# Swapping side chains on a minibinder for virion morphogenesis protein

The target is virion morphogenesis protein: MFDADLSGGDEIIRRLGDLYFDSKKMQKFSRLVGAEMVNQTEERFYNQHGLDRQPWLPSKRAIEQGGDTLRKDGRLLASLTYIALPDGVKWGTNVVYARMMHYGGKKALFPHLWGDIPARPFLGMNENDRASVLNIINRIMDVDL

The starting binder: GIVFFYFINIKEVLKPGAAASPDEDVSEESLERDRAKLKELLKKTKDEEDREILEASLELIEELLRARQ

In silico complex, binder last:
Amino acid sequence: MFDADLSGGDEIIRRLGDLYFDSKKMQKFSRLVGAEMVNQTEERFYNQHGLDRQPWLPSKRAIEQGGDTLRKDGRLLASLTYIALPDGVKWGTNVVYARMMHYGGKKALFPHLWGDIPARPFLGMNENDRASVLNIINRIMDVDL
Amino acid sequence: GIVFFYFINIKEVLKPGAAASPDEDVSEESLERDRAKLKELLKKTKDEEDREILEASLELIEELLRARQ
């Protein structure tokens, strides 16, 4: 059962407050939410769609046989992880070029580029992600643990 | 380093329009480690498009380091 309207928010917040006092349930929420956010982020790489659900622009480079490429070897995808905290969760990556992949770069701001680096937003939380997280919270709150 | 993470508080996720916030470590020490790592990656990266991404990442880090002065 899921209720995301504004009129229902006080009851959900009150129930979440009750869950907050139960540190084991909060730890479970943080872990499950973190895993779901990593899963949703991975789905963007599989589907080649960003946070706005728009397709990523195709790569402009010529395809070469062999050698490393930052996007082809799956290093960024494999680096996605989460950290469960007592009151929340972090998800993301420590790959040093991930920020440039997410935001992209304009040639005017980065004169070494031979063209613009297209943005491929993959990290964050969109409405679909939030709905998935709320479903997780509702299932745990509705199920007698 | 520049750790590219987002964070959300569990109570905040219930609020309408809730948004995750960036959680990046931009300390001088972290930026210097990332700079060194990018330079090492550039030494072994031959693909021009990949080098372009690494060089742009390096320029961003160097700009952030300058802004701390």
């Amino acid at each position: 059962m899921f209720d995301a309207d504004l009129s229902g928010g006080d009851e959900i917040i009150r129930r979440l407050g009750d869950l907050y006092f139960d540190s084991k349930k909060m730890q479970k929420f943080s872990r499950l939410v973190g895993a779901e956010m990593v899963n949703q982020t991975e789905e963007r790489f599989y589907n080649q769609h960003g946070l706005d659900r728009q397709p990523w622009l195709p790569s402009k480079r010529a395809i070469e046989q062999g050698g490393d490429t930052l996007r082809k070897d799956g290093r960024l995808l494999a680096s996605l992880t989460y950290i469960a905290l007592p009151d929340g969760v972090k998800w993301g990556t420590n790959v040093v070029y991930a920020r440039m992949m997410h935001y992209g770069g304009k040639k005017a701001l980065f004169p070494h580029l031979w063209g613009d680096i297209p943005a491929r937003p993959f990290l964050g939380m969109n409405e679909n992600d939030r709905a998935s997280v709320l479903n997780i919270i509702n299932r745990i709150m509705d199920v007698d643990l | 380093g520049i750790v590219f993470f987002y964070f959300i508080n569990i109570k905040e996720v219930l609020k309408p329009g809730a948004a995750a916030s960036p959680d990046e470590d931009v300390s001088e020490e972290s930026l210097e480690r990332d700079r060194a790592k990018l330079k090492e990656l550039l030494k072994k990266t031959k693909d021009e498009e990949d080098r372009e991404i690494l060089e742009a990442s390096l320029e961003l880090i160097e700009e952030l380091l300058r802004a701390r002065q």

All structures and binding effects described here are computed predictions, not laboratory measurements.

## Round 1: aspartate 47 to tyrosine, isoleucine 53 and leucine 54 to phenylalanine

The binder's Asp47 pairs with target Arg61, Ile53 touches target Leu70, Met100, Met101 and Ile117, and Leu54 meets target Tyr97. What happens when all three become aromatic?

The predicted loss is large, so the starting design remains the baseline. No reliable pose emerges; the rings may crowd the site while a salt bridge disappears.

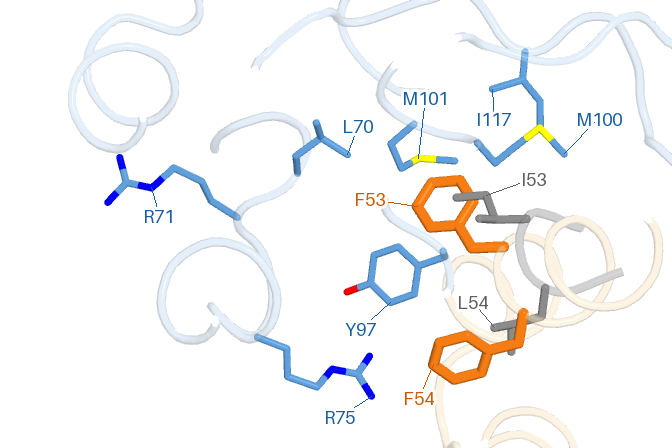
Isoleucine 53 and leucine 54 to phenylalanine near target Tyr97 and Met100, with old side chains gray, new ones orange and target residues blue. Dashes in these pictures mark polar contacts in a single prediction; some don't hold up in repeat predictions, and the text doesn't count them.

## Round 2: aspartate 34 and glutamate 52 to glutamine

Binder Asp34 rests against target Val96, while Glu52 touches target Leu113 and Trp114 and hydrogen-bonds to the latter's backbone. How do neutral amides fare here?

Predicted affinity increases, and both swaps enter the baseline. The glutamines keep those contacts, and binder Val3 gains a backbone hydrogen bond with target Thr93. Shedding charge beside hydrophobic groups plausibly helps, though neither swap is tested alone.

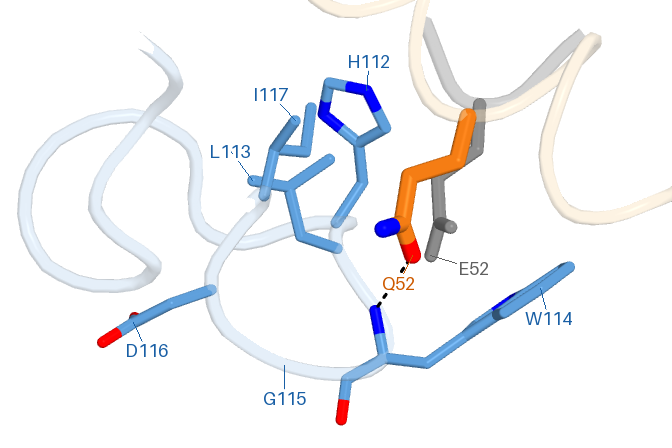
Glutamate 52 to glutamine beside target Leu113 and Trp114.

## Round 3: phenylalanine 5 to serine, isoleucine 8 to asparagine

On the binder's strand, Phe5 touches target Lys90, and Ile8 contacts target Trp91 and Met125 while pairing backbones with target Val89. What do small polar residues do here?

The variant is predicted to bind far more weakly and has no dependable pose. Backbone pairing probably needs support from hydrophobic side chains.

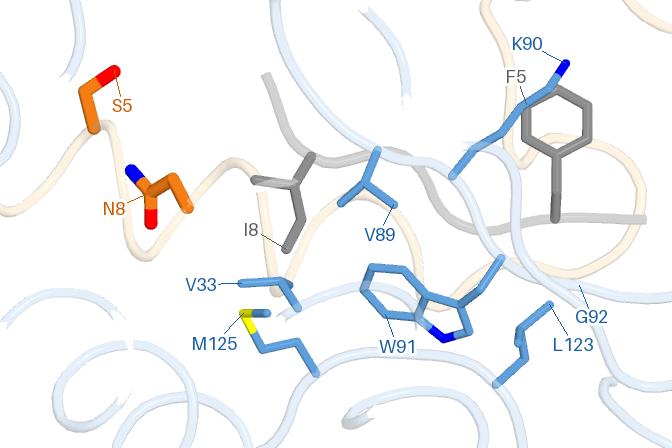
Isoleucine 8 to asparagine and phenylalanine 5 to serine, overlaid on the earlier pose near target Lys90 and Trp91.

## Round 4: isoleucine 2 to leucine, leucine 14 to tyrosine

Binder Ile2 lies on target Thr81, Ile83, Gly92 and Thr93, and Leu14 on target Ile12, Leu16 and Leu134. Does reshaping them matter?

There is a predicted loss, and the baseline stays. Leu2 trades target Thr81 for Lys90 and Trp91, but Tyr14 holds no stable contact, suggesting that a ring fits poorly there.

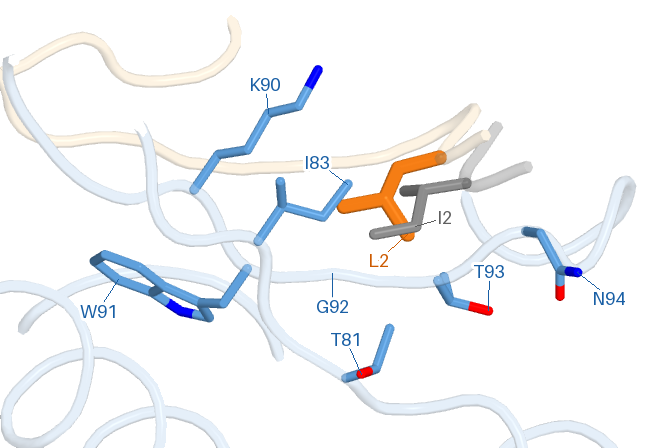
Isoleucine 2 to leucine near target Ile83, Lys90 and Trp91.

## Round 5: tyrosine 6 to tryptophan, glutamate 24 to methionine

Binder Tyr6 pairs backbones with target Trp91 and touches Gly124 and Met125; binder Glu24 forms a salt bridge with target Arg99. What comes of more hydrophobic surface and less charge?

Predicted affinity hardly moves, so neither swap is kept. Trp6 adds target Leu123, and Met24 touches Arg99 without the bridge. The effects may be small or may cancel.

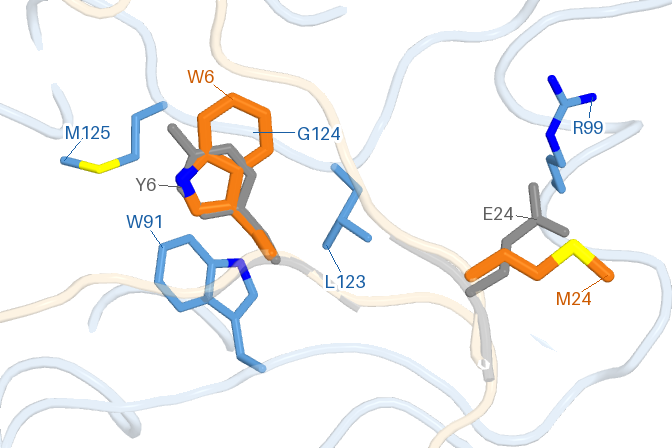
Tyrosine 6 to tryptophan and glutamate 24 to methionine near target Trp91 and Arg99.

## Round 6: lysine 11 to proline, valine 13 to threonine, glutamate 48 to leucine

Binder Lys11 contacts target Tyr20, Val13 grazes target Leu16 and Val133, and Glu48 brushes target Trp114. How much rides on these contacts?

The swaps are predicted to destabilize the complex severely, leaving no trustworthy pose. Proline may disturb the binder's first helix, and threonine brings a hydroxyl to hydrophobic neighbors.

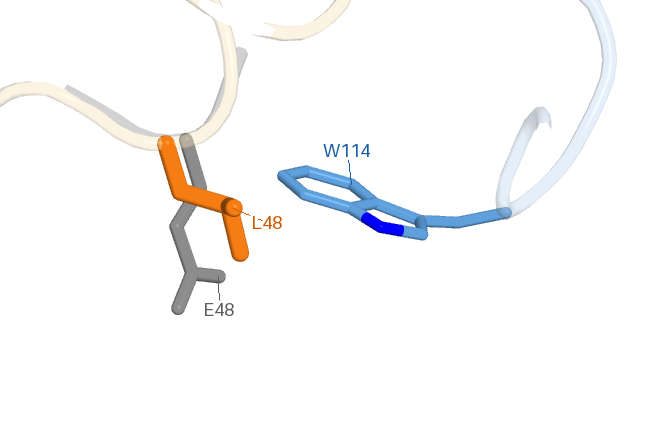
Glutamate 48 to leucine, overlaid on the earlier pose beside target Trp114.

## Round 7: isoleucine 8 to glutamate, lysine 11 to arginine, glutamine 34 to histidine

Binder Ile8 sits against target Trp91 and Met125, Lys11 against target Tyr20, and Gln34 against target Val96. Where do these replacements lead?

They bring a large predicted loss, with no convincing pose. Burying a carboxylate at position 8 is the likeliest cost, though the other swaps may contribute.

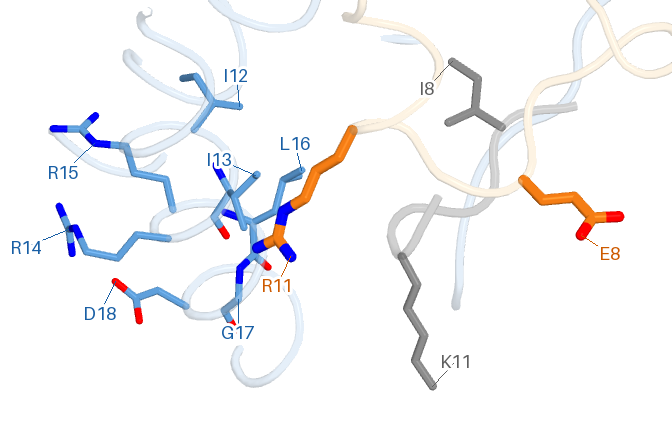
Isoleucine 8 to glutamate and lysine 11 to arginine, overlaid on the earlier pose with target residues Ile12 through Asp18.

## Round 8: isoleucine 8 to glycine, aspartate 50 to tryptophan

Binder Ile8 contacts target Val89, Trp91 and Met125, while Asp50 forms salt bridges with target Arg61 and Lys72. What if one shrinks and the other grows?

Predicted affinity decreases sharply, and the pose shifts. Gly8 only skims target Asp87 and Gly88, while Trp50 reaches target Lys72, Tyr97 and Met101. That new surface apparently cannot repay the lost strand contacts and charge pairs.

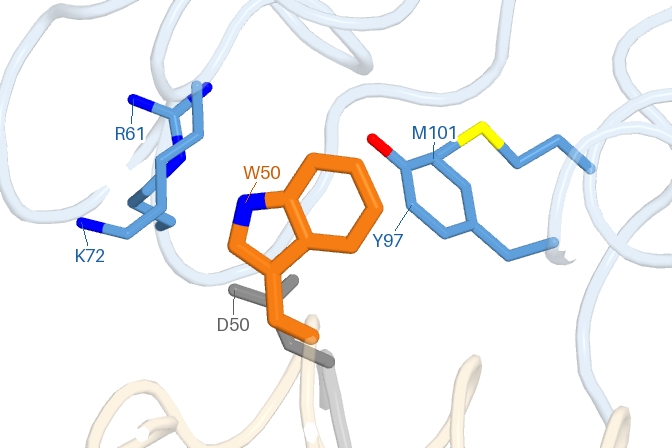
Aspartate 50 to tryptophan among target Arg61, Lys72, Tyr97 and Met101.

## Round 9: leucine 38 to isoleucine, glutamate 49 to histidine

Binder Leu38 touches target Val96; Glu49 touches target Ser59 and hydrogen-bonds to the backbone of Lys60. Does the interface register these swaps?

Predicted binding is about the same, and the baseline stands. Ile38 keeps Val96, and His49 exchanges the hydrogen bond for contact with target Lys60, Arg61 and Trp114, perhaps an even trade.

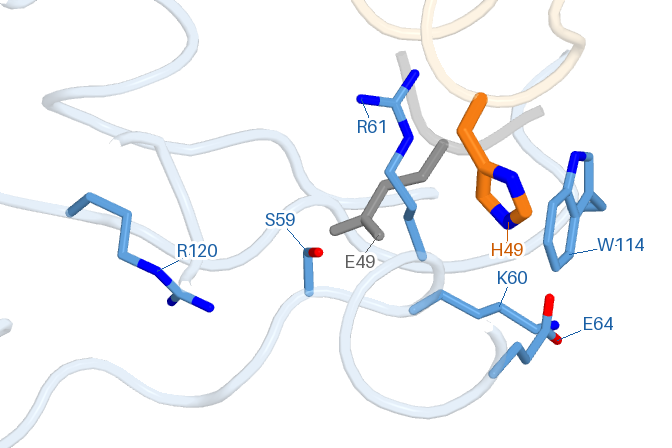
Glutamate 49 to histidine near target Lys60, Arg61 and Trp114.

## Round 10: leucine 14 to phenylalanine, alanine 56 to valine, glutamate 59 to aspartate

Binder Leu14 meets target Ile12, Leu16 and Leu134, and Ala56 meets target Met100 and Phe110. Binder Glu59 touches Phe110 and hydrogen-bonds to target His112. What do modest size changes do?

This design is predicted to bind much more weakly, and its pose is uncertain. Valine may crowd its neighbors, aspartate may fall short of His112, and position 14 again carries a ring.

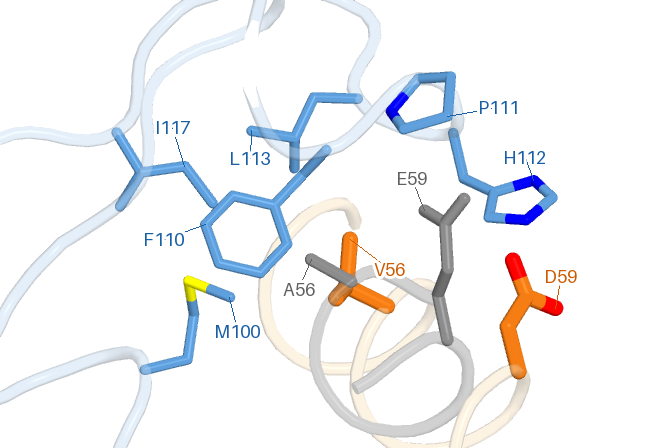
Alanine 56 to valine and glutamate 59 to aspartate near target Met100, Phe110 and His112.

## Round 11: phenylalanine 4 to leucine, leucine 41 to methionine

Binder Phe4 nestles among target Thr93, Ala98, Arg99, His102, Tyr103, Phe122 and Leu123, while Leu41 touches target Tyr97. How do other hydrophobic shapes compare?

A large predicted loss follows. Met41 keeps Tyr97, but Leu4 loses Ala98 and Arg99, and binder Ile2 slips from its site. Leucine's particular shape may suit this pocket poorly, though it is not tested alone.

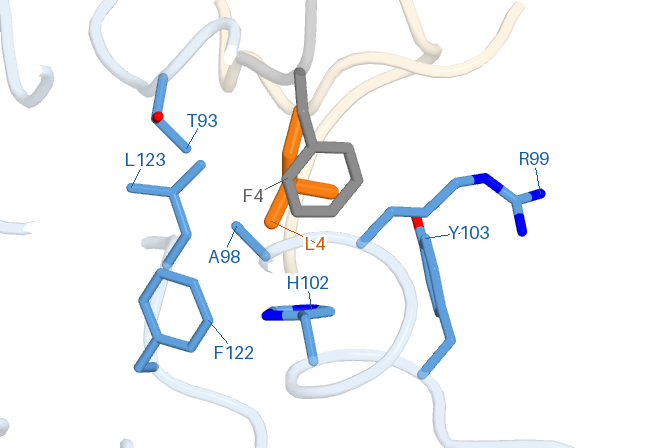
Phenylalanine 4 to leucine among target Ala98, Arg99, His102 and Tyr103.

## Round 12: asparagine 9 to valine, glutamine 34 to alanine, isoleucine 53 to proline

Binder Asn9 grazes target Asp87, Gln34 touches target Val96, and Ile53 lies among target Tyr97, Met100, Met101 and Ile117. What is the combined effect?

Predicted affinity decreases steeply. Val9 and Ala34 make only faint contact, and Pro53 retains just Met101. Proline probably leaves this hydrophobic patch underfilled and strains the binder's helix.

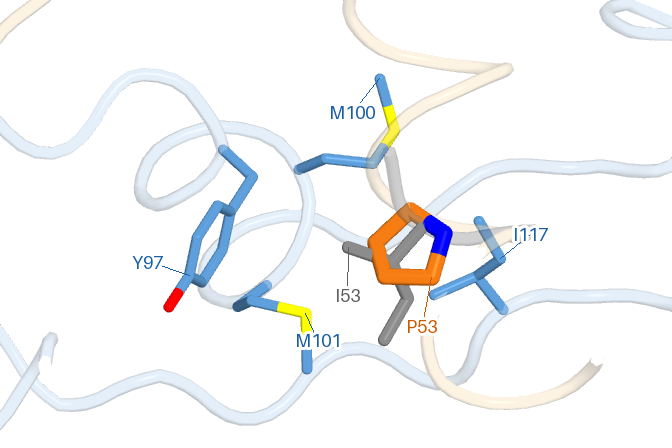
Isoleucine 53 to proline near target Tyr97, Met100, Met101 and Ile117.

## Round 13: valine 3 to serine, proline 22 to tryptophan, glutamate 49 to tyrosine

Binder Val3 pairs backbones with target Thr93 and touches Asn94. Binder Pro22 meets target Leu123, and Glu49 meets target Ser59 and Lys60. How do a serine and two rings fare?

The design is predicted to bind more weakly. Ser3 keeps the pairing but loses Asn94, Trp22 moves to target Gly124, and Tyr49 finds target Arg61 and Trp114. These contacts do not single out a cause.

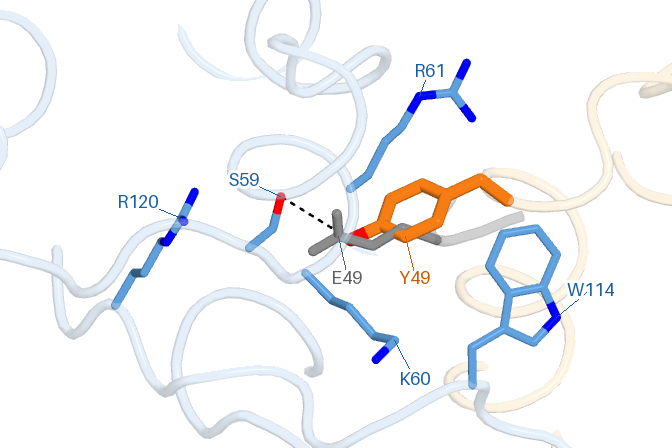
Glutamate 49 to tyrosine near target Arg61 and Trp114.

## Round 14: alanine 19 to phenylalanine, glutamate 63 to arginine

Neither Ala19 nor Glu63 of the binder has a lasting target contact. Can swaps at such positions matter?

They yield a predicted gain, and both join the baseline. Phe19 lies across target Met125, Asn126, Glu127 and Arg130; Arg63 touches target Phe110 and hydrogen-bonds to the backbone of Leu109. Extending the interface likely helps, though the credit cannot be divided.

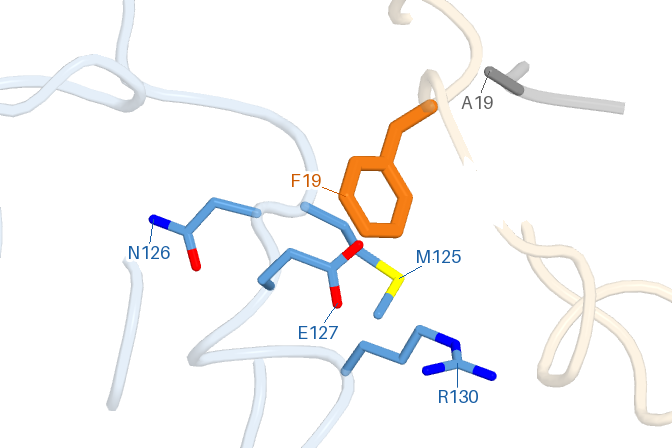
Alanine 19 to phenylalanine beside target Met125, Asn126, Glu127 and Arg130.

## Round 15: phenylalanine 5 to tyrosine, glutamate 24 to valine

Binder Phe5 touches target Lys90, and Glu24 pairs with target Arg99. What follows from adding a hydroxyl and removing a charge?

Predicted affinity is essentially level, and the baseline is retained. Tyr5 and Val24 keep the same neighbors. As in round 5, the salt bridge seems dispensable.

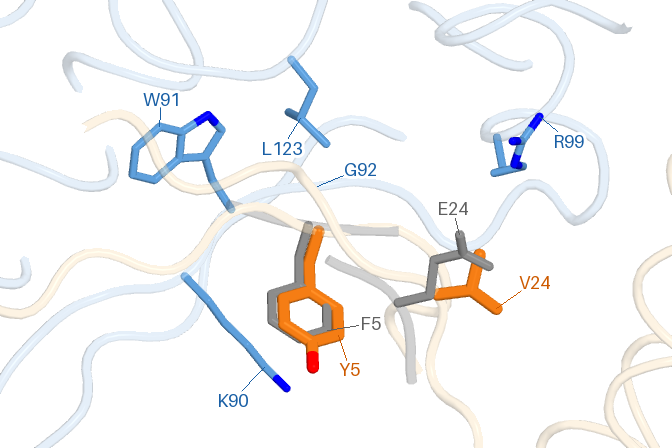
Phenylalanine 5 to tyrosine and glutamate 24 to valine near target Lys90 and Arg99.

## Round 16: isoleucine 2 to lysine, phenylalanine 4 to isoleucine, phenylalanine 19 to alanine

Binder Ile2 touches target Thr81, Ile83 and Gly92, Phe4 occupies the pocket by target His102, and Phe19 covers target Met125 through Glu127 and Arg130. What happens when all three change?

There is little predicted difference, and the baseline holds. Lys2 approaches the like-charged target Lys90 and Ala19 loses contact, but binder Val3 newly touches target Val95 and Val96, perhaps compensating. Unlike leucine, Ile4 retains target Ala98 and Arg99. Neither ring appears indispensable.

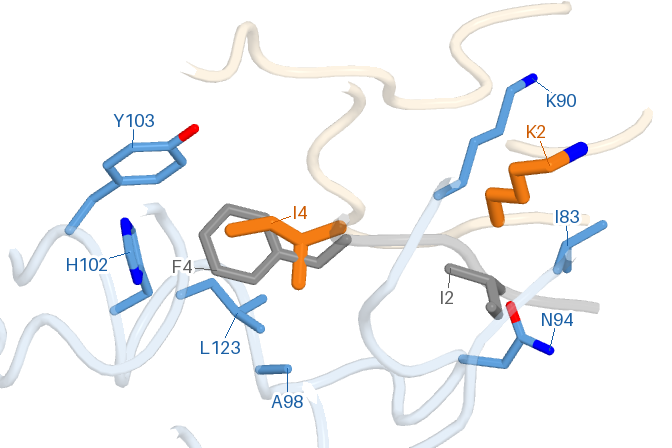
Phenylalanine 4 to isoleucine and isoleucine 2 to lysine near target His102, Tyr103 and Lys90.

## Round 17: phenylalanine 7 to leucine, isoleucine 8 to methionine, glutamate 55 to alanine

Binder Phe7 lies over target Leu85, Gly88, Val89 and Lys90, Ile8 meets target Val89, Trp91 and Met125, and Glu55 brushes target His112. How does the strand respond to different hydrophobic residues?

The complex is predicted to be greatly destabilized. In a different pose, Leu7 and Met8 merely graze target Ile13, and Ala55 has no lasting contact. The strand probably depends on shape as well as hydrophobicity.

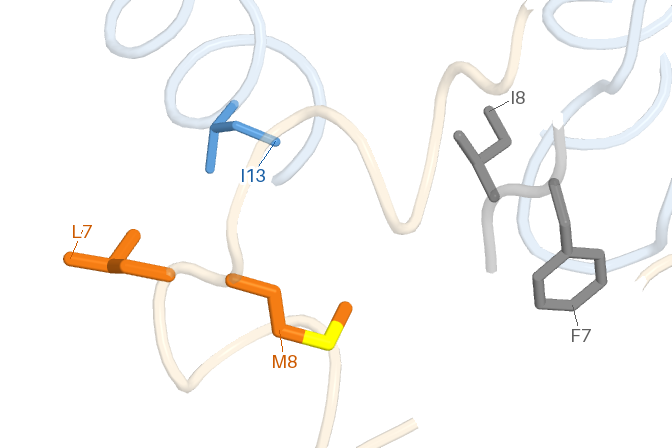
Isoleucine 8 to methionine and phenylalanine 7 to leucine near target Ile13, with the old binder overlaid on the new pose.

## Round 18: isoleucine 2 to leucine, isoleucine 10 to proline, serine 21 to glutamate

Binder Ile2 contacts target Thr81, Ile83 and Gly92, Ile10 touches target Leu16 and Leu19, and Ser21 skims target Tyr103. What does this combination do?

It is predicted to bind more tightly and becomes the baseline. Leu2 reaches target Lys90 and Trp91, Pro10 settles against target Phe21, Met26 and Phe29, and Glu21 hydrogen-bonds to Tyr103. Proline is often tolerated at a helix's start, which may explain its fit. Leu2 also appeared in round 4's predicted loss, so its own contribution is unclear.

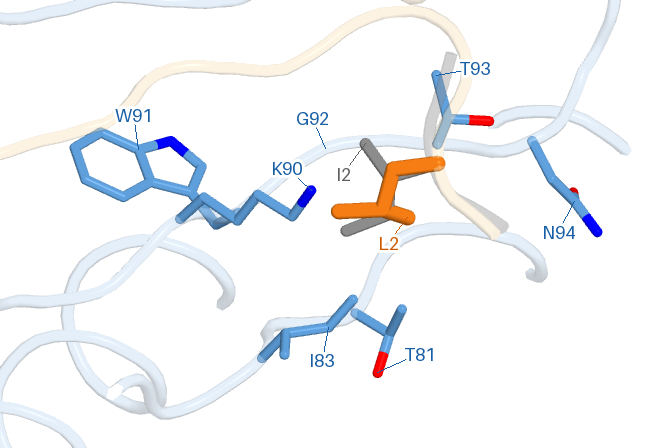
Isoleucine 2 to leucine beside target Ile83, Lys90, Trp91 and Thr93.

## Round 19: phenylalanine 7 to methionine, valine 13 to tryptophan

Binder Phe7 spans target Leu85 and Asp87 through Lys90, while Val13 touches target Val133, Leu134 and Ile137. What comes of removing a ring here and adding one there?

The result is a large predicted loss. Met7 keeps only Leu85 and Lys90, and Trp13 reaches target Ile12, Ile13, Met125 and Arg130 but loses Leu134 and Ile137. Methionine likely covers too little, and tryptophan may be too bulky.

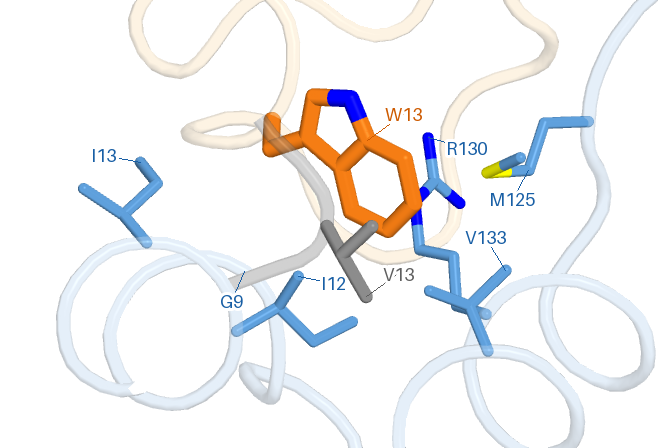
Valine 13 to tryptophan near target Ile13, Met125 and Val133, with the old binder overlaid on the new pose.

## What this target asks of a binder

The best design, from round 18, carries the swaps of rounds 2, 14 and 18 and is predicted to bind far more tightly than the start: GLVFFYFINPKEVLKPGAFAEPDEDVSEESLERQRAKLKELLKKTKDEEDRQILEASLELIERLLRARQ

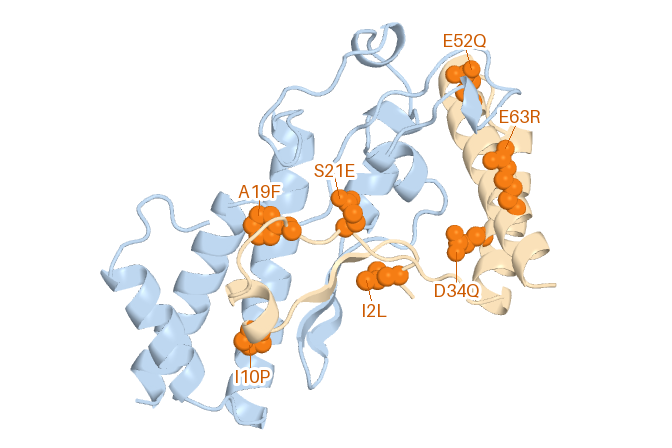
The final complex, with the target pale blue, the binder pale orange and side chains that differ from the start as orange spheres.

Because swaps came in groups, lessons about single positions remain inferences. The predictions favor a binder strand that pairs with target Val89, Trp91 and Thr93, with phenylalanine at 7, isoleucine at 8 and aromatics at 5 and 6. Position 4 suits phenylalanine and tolerates isoleucine. Nearby, the binder's Pro10, Val13 and Leu14 supply compact hydrophobic contacts.

On the binder's last helix, the predictions favor Ile53 and a small Ala56 against target Met100, neutral Gln52 beside target Trp114, and Asp50 near the target's basic residues. Binder Gln34, Phe19, Glu21 and Arg63 accompany predicted gains around the edges, while the charge at 24 seems optional.

They disfavor replacing binder Phe7 or Ile8, polar residues in place of the strand's hydrophobic ones, rings at 13, 14 or 53, and proline at 11 or 53.